Substitutions in a minibinder against a Thalassomonas type III secretion protein

The starting design was a 66-residue minibinder that lay against a type III secretion protein from Thalassomonas, mainly through its first and third helices.

Starting design: DNEEFLKKLFELGKLGFSEEGFEALEELEKEVLDDDDVDEEYKRAVKIIVALVRALKAILDEYFDN

Target: MNTMSGIALSAGTAASEREISPQAVQKSLAETGLLAVAHGEIEQAQIIFNYLLNVRPGAFITDLGFALIALANRQYATATTLLQRHSQSEQDKDLAHAFLALVCYLNNEMAQGLVYSRQAQAGNSPEAAQLARELAAEIKSSGENQHGY

Predicted structure:
């Protein structure tokens, strides 16, 4: 067999792609990469998002994938830098702010987390606003019980 | 603290991003929120993970369905 098998293993086959869009393949890879992060399979997630980086340079979904990998490795500054790339994007800024609030919460930067949360809630993405509201509630509750750190 | 939170997110995120998986996650959220024996801290964590998965699903749909 040949290089088609290697491509089919990671992205789908070239011969069958006349009926399968590149967007559908990339979506499946992004979903798999996110699930790999959720399962703690960080090396596999890194491989997937490295591939997506080559086909979608600068895309928010790709930088978000790497930010979540960084969070799994407790690399909070890396996650922050990746998400901040999108904080001025009219398309992505609200979600970028919501995920920045998540990073701040996990890094125990509660005041900054609330600032990002308010920015996400003021925007136009219902999903970003909902995530930001739940994070703000958790940040405020954590401030009331701050003993262990 | 943060490690416990990440572990909770991981356990809840196992339900995945499919429509069926997300619907199952929302049903689980409702069961947890309606259970008076569940700590409020855990209820807040579940709300965060459901909101997080909803946000991720919206990003995936926006970036790849157009």

From binder helix 1, F10 and K14 met the patch at target A38 and H39. Helix 3 ran from target E134 and E138, across a hydrophobic surface including L131, F99 and I61, to the basic K27 and R56. All structures and binding changes described here were computed, and none was measured. Each trial made substitutions in the binder, starting from the best design so far, and only improvements were carried forward.

1. K14R+I48T+L56R gave a large predicted loss. Binder K14 had rested on target H39, I48 on target E134, L135 and E138, and L56 on target F99. The variant could not be placed reliably. Polar or charged groups at two hydrophobic contacts are a plausible cause.

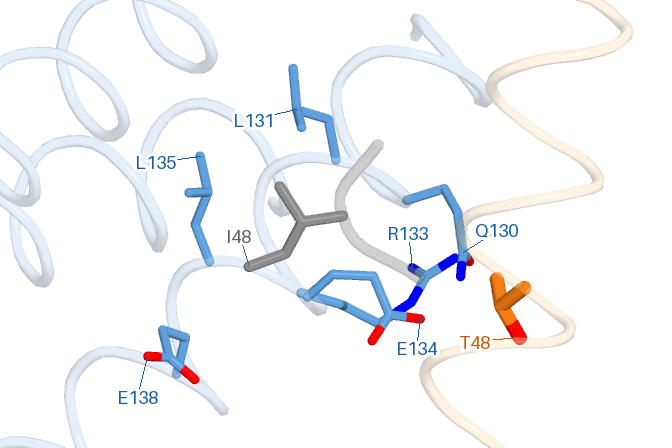
I48T overlaid on the earlier pose near target E134, L135 and E138, with the old side chain gray, the new one orange and target residues blue. In every panel, a dashed line is a polar contact in that particular model; the text follows the consensus of the predictions, so the two can differ.

2. F10N+A55E was strongly disfavored by the calculation, and no dependable binding mode emerged. Asparagine removed the ring lying against target A38 and H39, while glutamate put a charge where alanine had met target F99. Either could have been responsible.

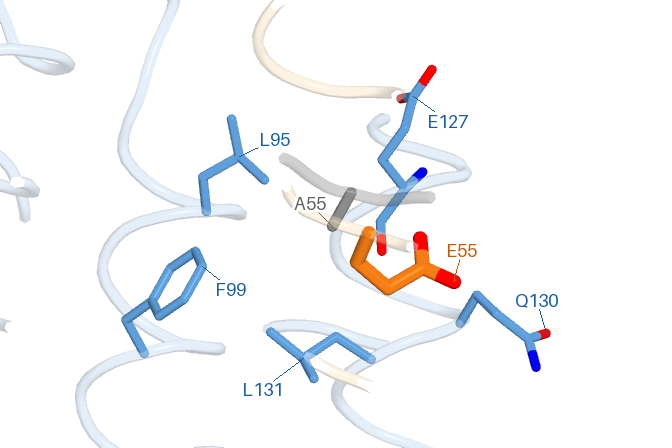
A55E with target L95, F99, E127 and L131.

3. N2F+A51G+E62L was predicted to impair binding severely. Binder N2 had only grazed target Y76 and L106, A51 had sat against target Q130 and L131, and E62 had hydrogen-bonded to target Q91. The new arrangement was uncertain. Glycine may have cost both packing and helix stability, but its effect was not isolated.

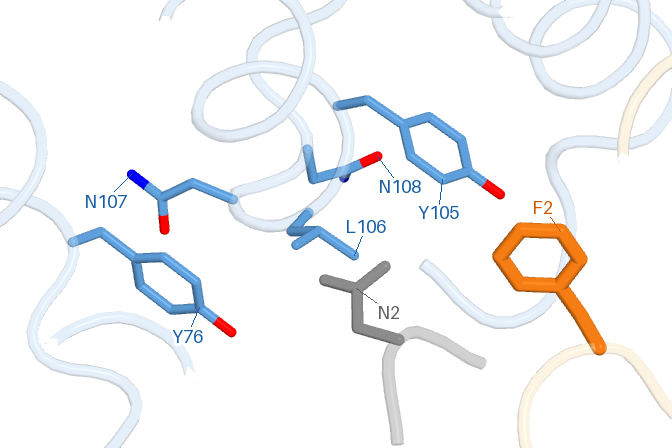
N2F overlaid on the earlier pose near target Y76, Y105 and L106.

4. G13M produced a large predicted gain and was carried forward. In helix 1, glycine had scarcely reached target L35, whereas methionine lay against target L34 and A38. Binder F10 also gained target A72, and binder L56 gained target L64 and L68, although L52 and L60 shed some packing. The flexible nonpolar side chain probably filled vacant space at the interface.

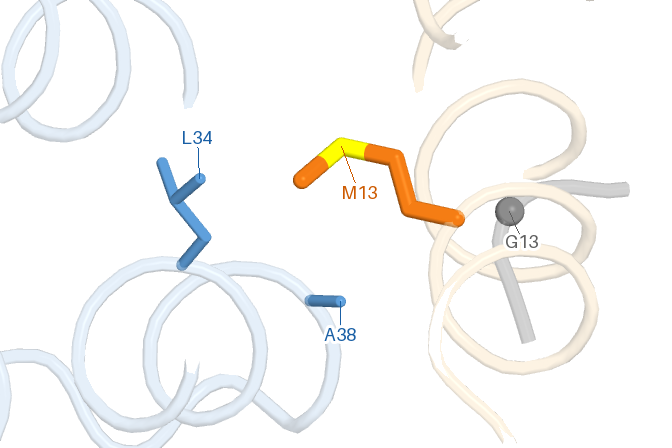
G13M with target L34 and A38.

5. F10S had a strongly negative predicted effect. Serine hydrogen-bonded to target H39 and the A38 backbone, but gave up the ring's contacts with target V37 and A72. Binder L56 also lost target L68. Nonpolar bulk at this helix 1 site appeared to be worth more than the added hydrogen bonds.

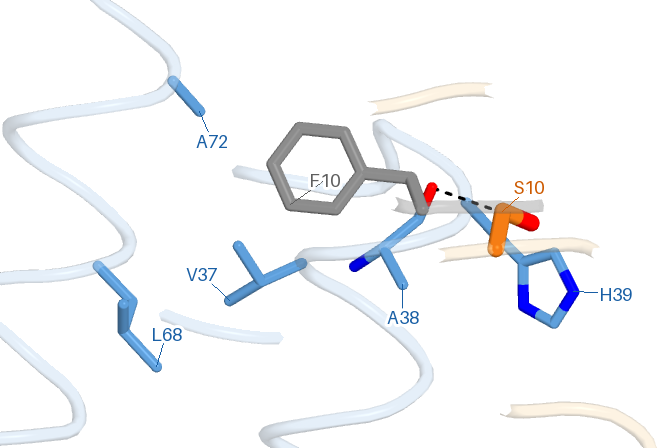
F10S with target V37, A38, H39 and A72.

6. L56M left predicted binding about the same and was not kept. In helix 3, methionine retained leucine's contacts with target L68 and F99 but lost L64, while binder L52 regained target L131. This hydrophobic patch seemed to accept either side chain.

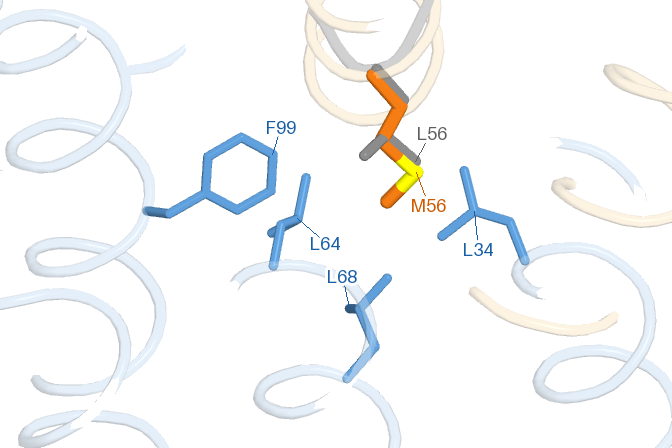
L56M with target L64, L68 and F99.

7. I59V+E62L was expected to hurt considerably. Late in helix 3, valine kept target F60, I61 and L95 and added L64. Leucine touched target Q91 without glutamate's hydrogen bond, though it also removed a like charge near target D92. Helix 1 lost packing, including that of binder M13 on target L34. These losses may have outweighed the contacts gained.

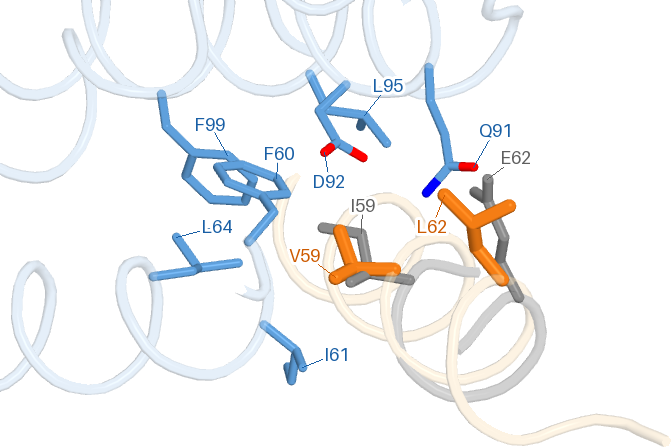
I59V+E62L with target F60, I61, Q91 and D92.

8. N2K+L52A was predicted to improve binding and joined G13M in the best design so far. Asparagine had hydrogen-bonded to target Y76 and the L106 backbone; lysine instead bonded to target N108 and the Y105 backbone, and binder F5 gained packing against that tyrosine. In helix 3, alanine touched target L131 in place of F99 and L102. Helix 1 may have seated better, but neither substitution was tested alone.

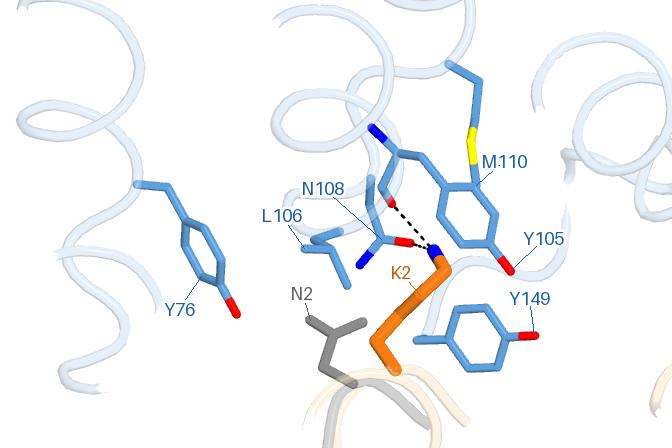
N2K with target Y76, Y105, L106 and N108.

9. R44Q+K47R was neutral in the calculation and was set aside. Early in helix 3, glutamine traded the salt bridge to target E138 for hydrogen bonds to target E134, against which binder residue 47 still rested. One polar interaction apparently compensated for another.

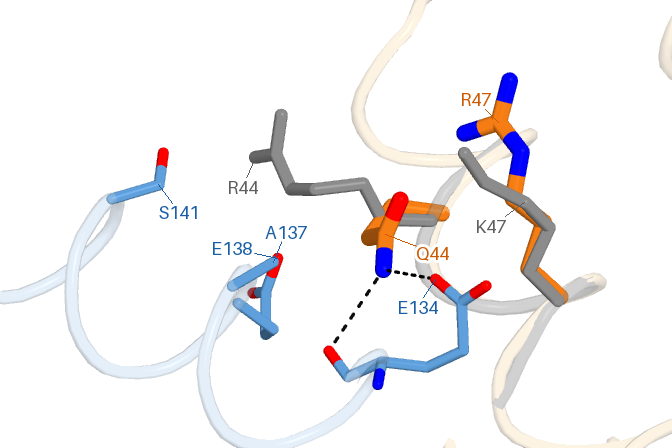
R44Q+K47R with target E134, E138 and S141.

10. R44N+F64I brought no clear predicted change. Asparagine replaced the salt bridge to target E138 with a hydrogen bond. Isoleucine reached only target Q23 and K27, where phenylalanine had covered Q26, K27, A30, R56 and I61. The contacts do not explain why this cost so little, unless renewed packing of binder L60 on target L34 compensated.

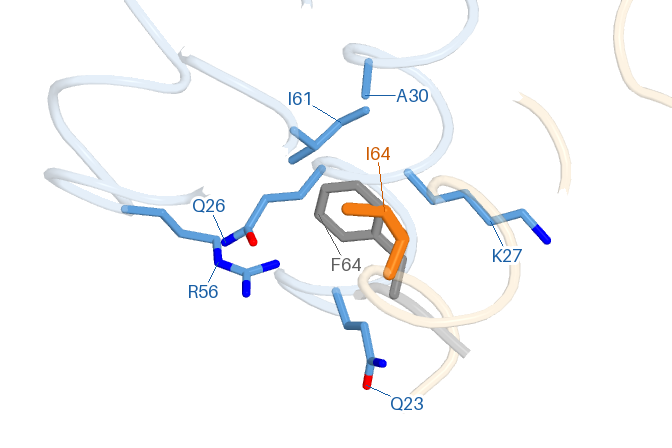
F64I with target Q23, K27, A30 and R56.

11. K2E+E3K+M13Y led to a large predicted loss. Both charge-reversed residues disengaged, giving up the bonds to target Y105 and N108 and a salt bridge to target R74. Binder F5 lost target L102, Y105 and L106, and the new tyrosine kept target A38 but not L34. The start of helix 1 seemed to lift away, whether through altered charge, the bulky ring or both.

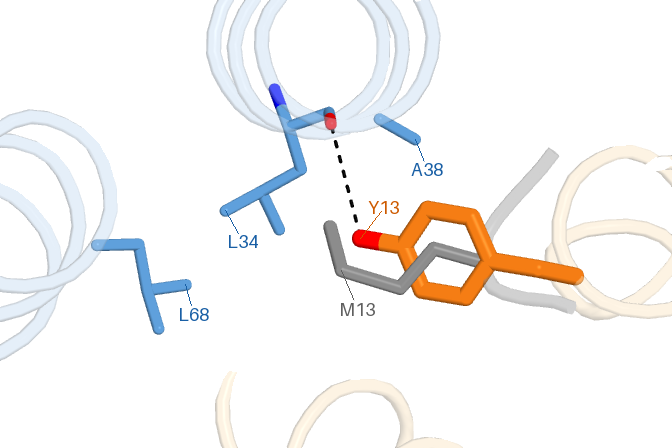
M13Y with target L34, A38 and L68.

12. K2M+F5W+L60I was heavily disfavored by the calculation. Methionine lost lysine's hydrogen bonds, and tryptophan held none of phenylalanine's contacts with target L102, Y105 and L106. Binder L6 also left target L71 and R74. Isoleucine stayed engaged with target K27, E31 and L34, so the damage more likely arose in helix 1.

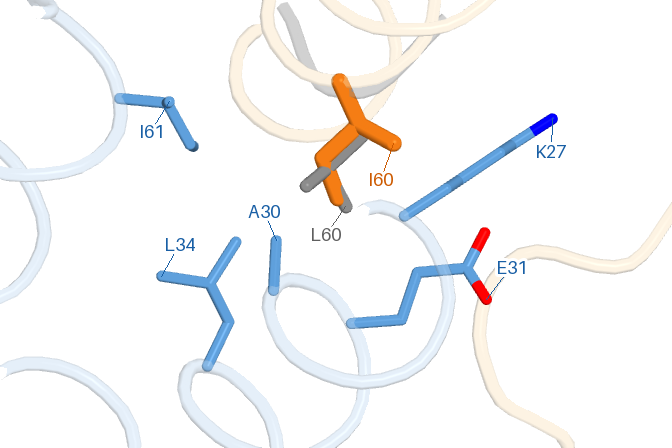
L60I with target K27, E31 and L34.

13. K2N+A52M made little predicted difference and was not retained. Asparagine returned to target L106 from Y105 and N108, while methionine added target F99 and L102 to alanine's contact with L131. The changes may have offset each other, or both positions may allow some variety.

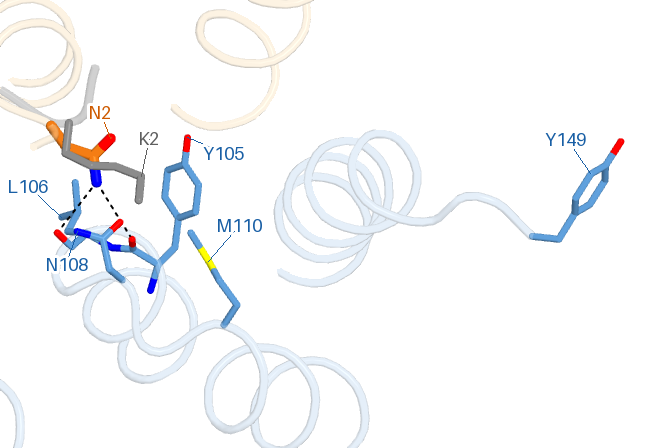
K2N with target Y105, L106 and N108.

14. S18R was expected neither to help nor to hurt. Neither side chain at this binder loop position made lasting contact with the target, which probably explains the indifference.

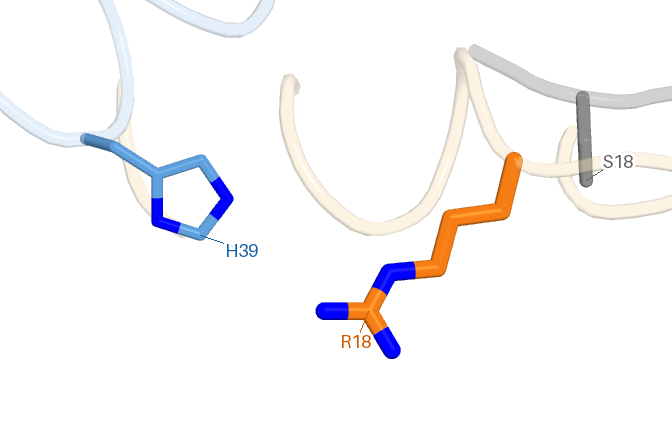
S18R with target H39.

15. L60I alone left predicted binding essentially unchanged and was not adopted. Isoleucine kept target E31 and I61 and added K27, A30 and L34, so broader contact did not ensure a gain. The result pointed further to K2M, F5W or both as the source of the loss in trial 12.

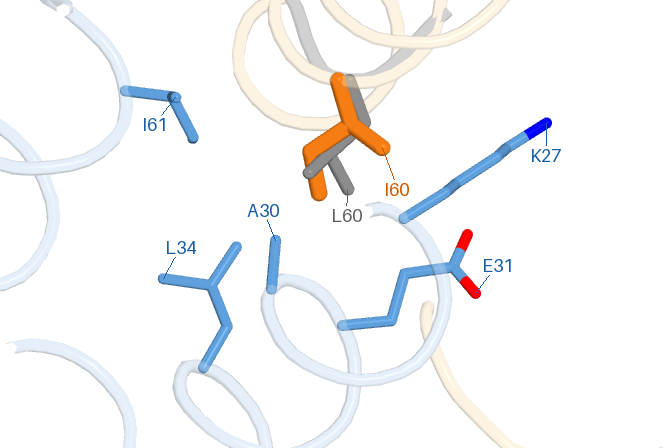
L60I with target K27, A30, E31, L34 and I61.

16. F10L+F17M+K47N was predicted to impair binding. Leucine kept target A38 and A72 but lost V37, and methionine in the loop kept target L34 and L35 but lost E31. Asparagine still touched target E134. Reduced aromatic coverage is a likely reason, consistent with F10S, though the effects were not separated.

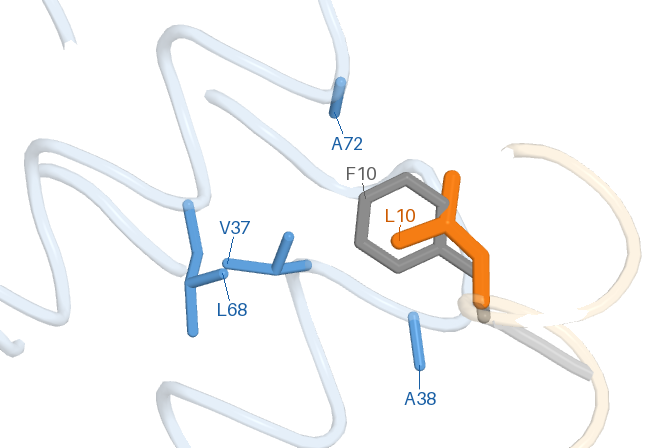
F10L with target V37, A38 and A72.

17. L56M, now tried with K2 and A52 in the binder, again had a neutral predicted effect. Methionine held target L68 and F99 and released L64, supporting the view that either nonpolar side chain suffices. Leucine stayed.

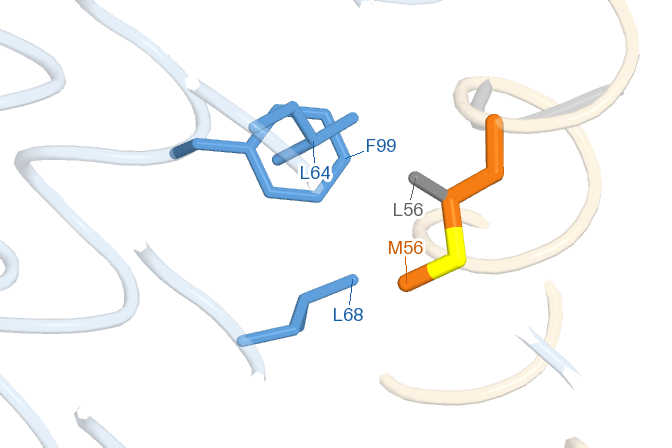
L56M with target L64, L68 and F99.

18. I59V+L60I+Y63E gave a predicted gain and was kept. Glutamate gave up tyrosine's contacts with target A59, F60 and D92 and formed a salt bridge with target R56. Valine added target L64, and isoleucine added target K27 and L34. Binder K57 gained a salt bridge to target E31, though it also neared the like-charged target K27. Better charge pairing may have contributed, but no single substitution can be credited. The presence of I59V here suggested that the loss in trial 7 came from E62L or from that particular combination.

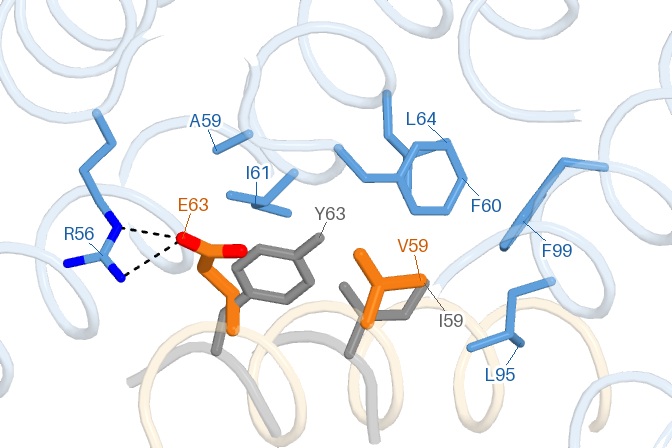
Y63E and I59V with target R56, F60, I61 and L64.

The best design overall came from trial 18 and carried N2K+G13M+L52A+I59V+L60I+Y63E. Its interface was modelled with confidence, and its predicted gain over the start was large.

Final design: DKEEFLKKLFELMKLGFSEEGFEALEELEKEVLDDDDVDEEYKRAVKIIVAAVRALKAVIDEEFDN

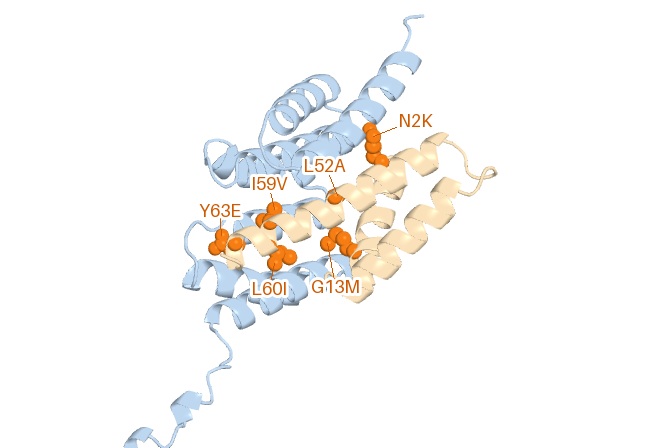
The final complex, with the target pale blue, the binder pale orange and side chains that differ from the start as orange spheres.

Against this target, the predictions favored substantial nonpolar side chains on binder helix 1. The clearest evidence was for methionine at 13, against target L34 and A38, and phenylalanine at 10, against target V37, A38 and A72. Combined substitutions also supported keeping binder F5 against target L102, Y105 and L106, with a hydrogen-bonding lysine or asparagine at 2 and glutamate at 3 facing target R74.

Along helix 3, the favored design had a hydrophobic middle: isoleucine at 48, alanines at 51, 52 and 55 near target L131 and F99, leucine at 56 (methionine was comparable), and branched nonpolar residues at 59 and 60 around target I61. Polar contacts flanked it, with arginine, glutamine or asparagine at 44 near target E138 and glutamate at 63 facing target R56. The calculation disfavored serine at 10 and glycine at 13. It also disfavored combinations that put a charge at 55 or 56, replaced binder E62 with leucine, or loosened the start of helix 1.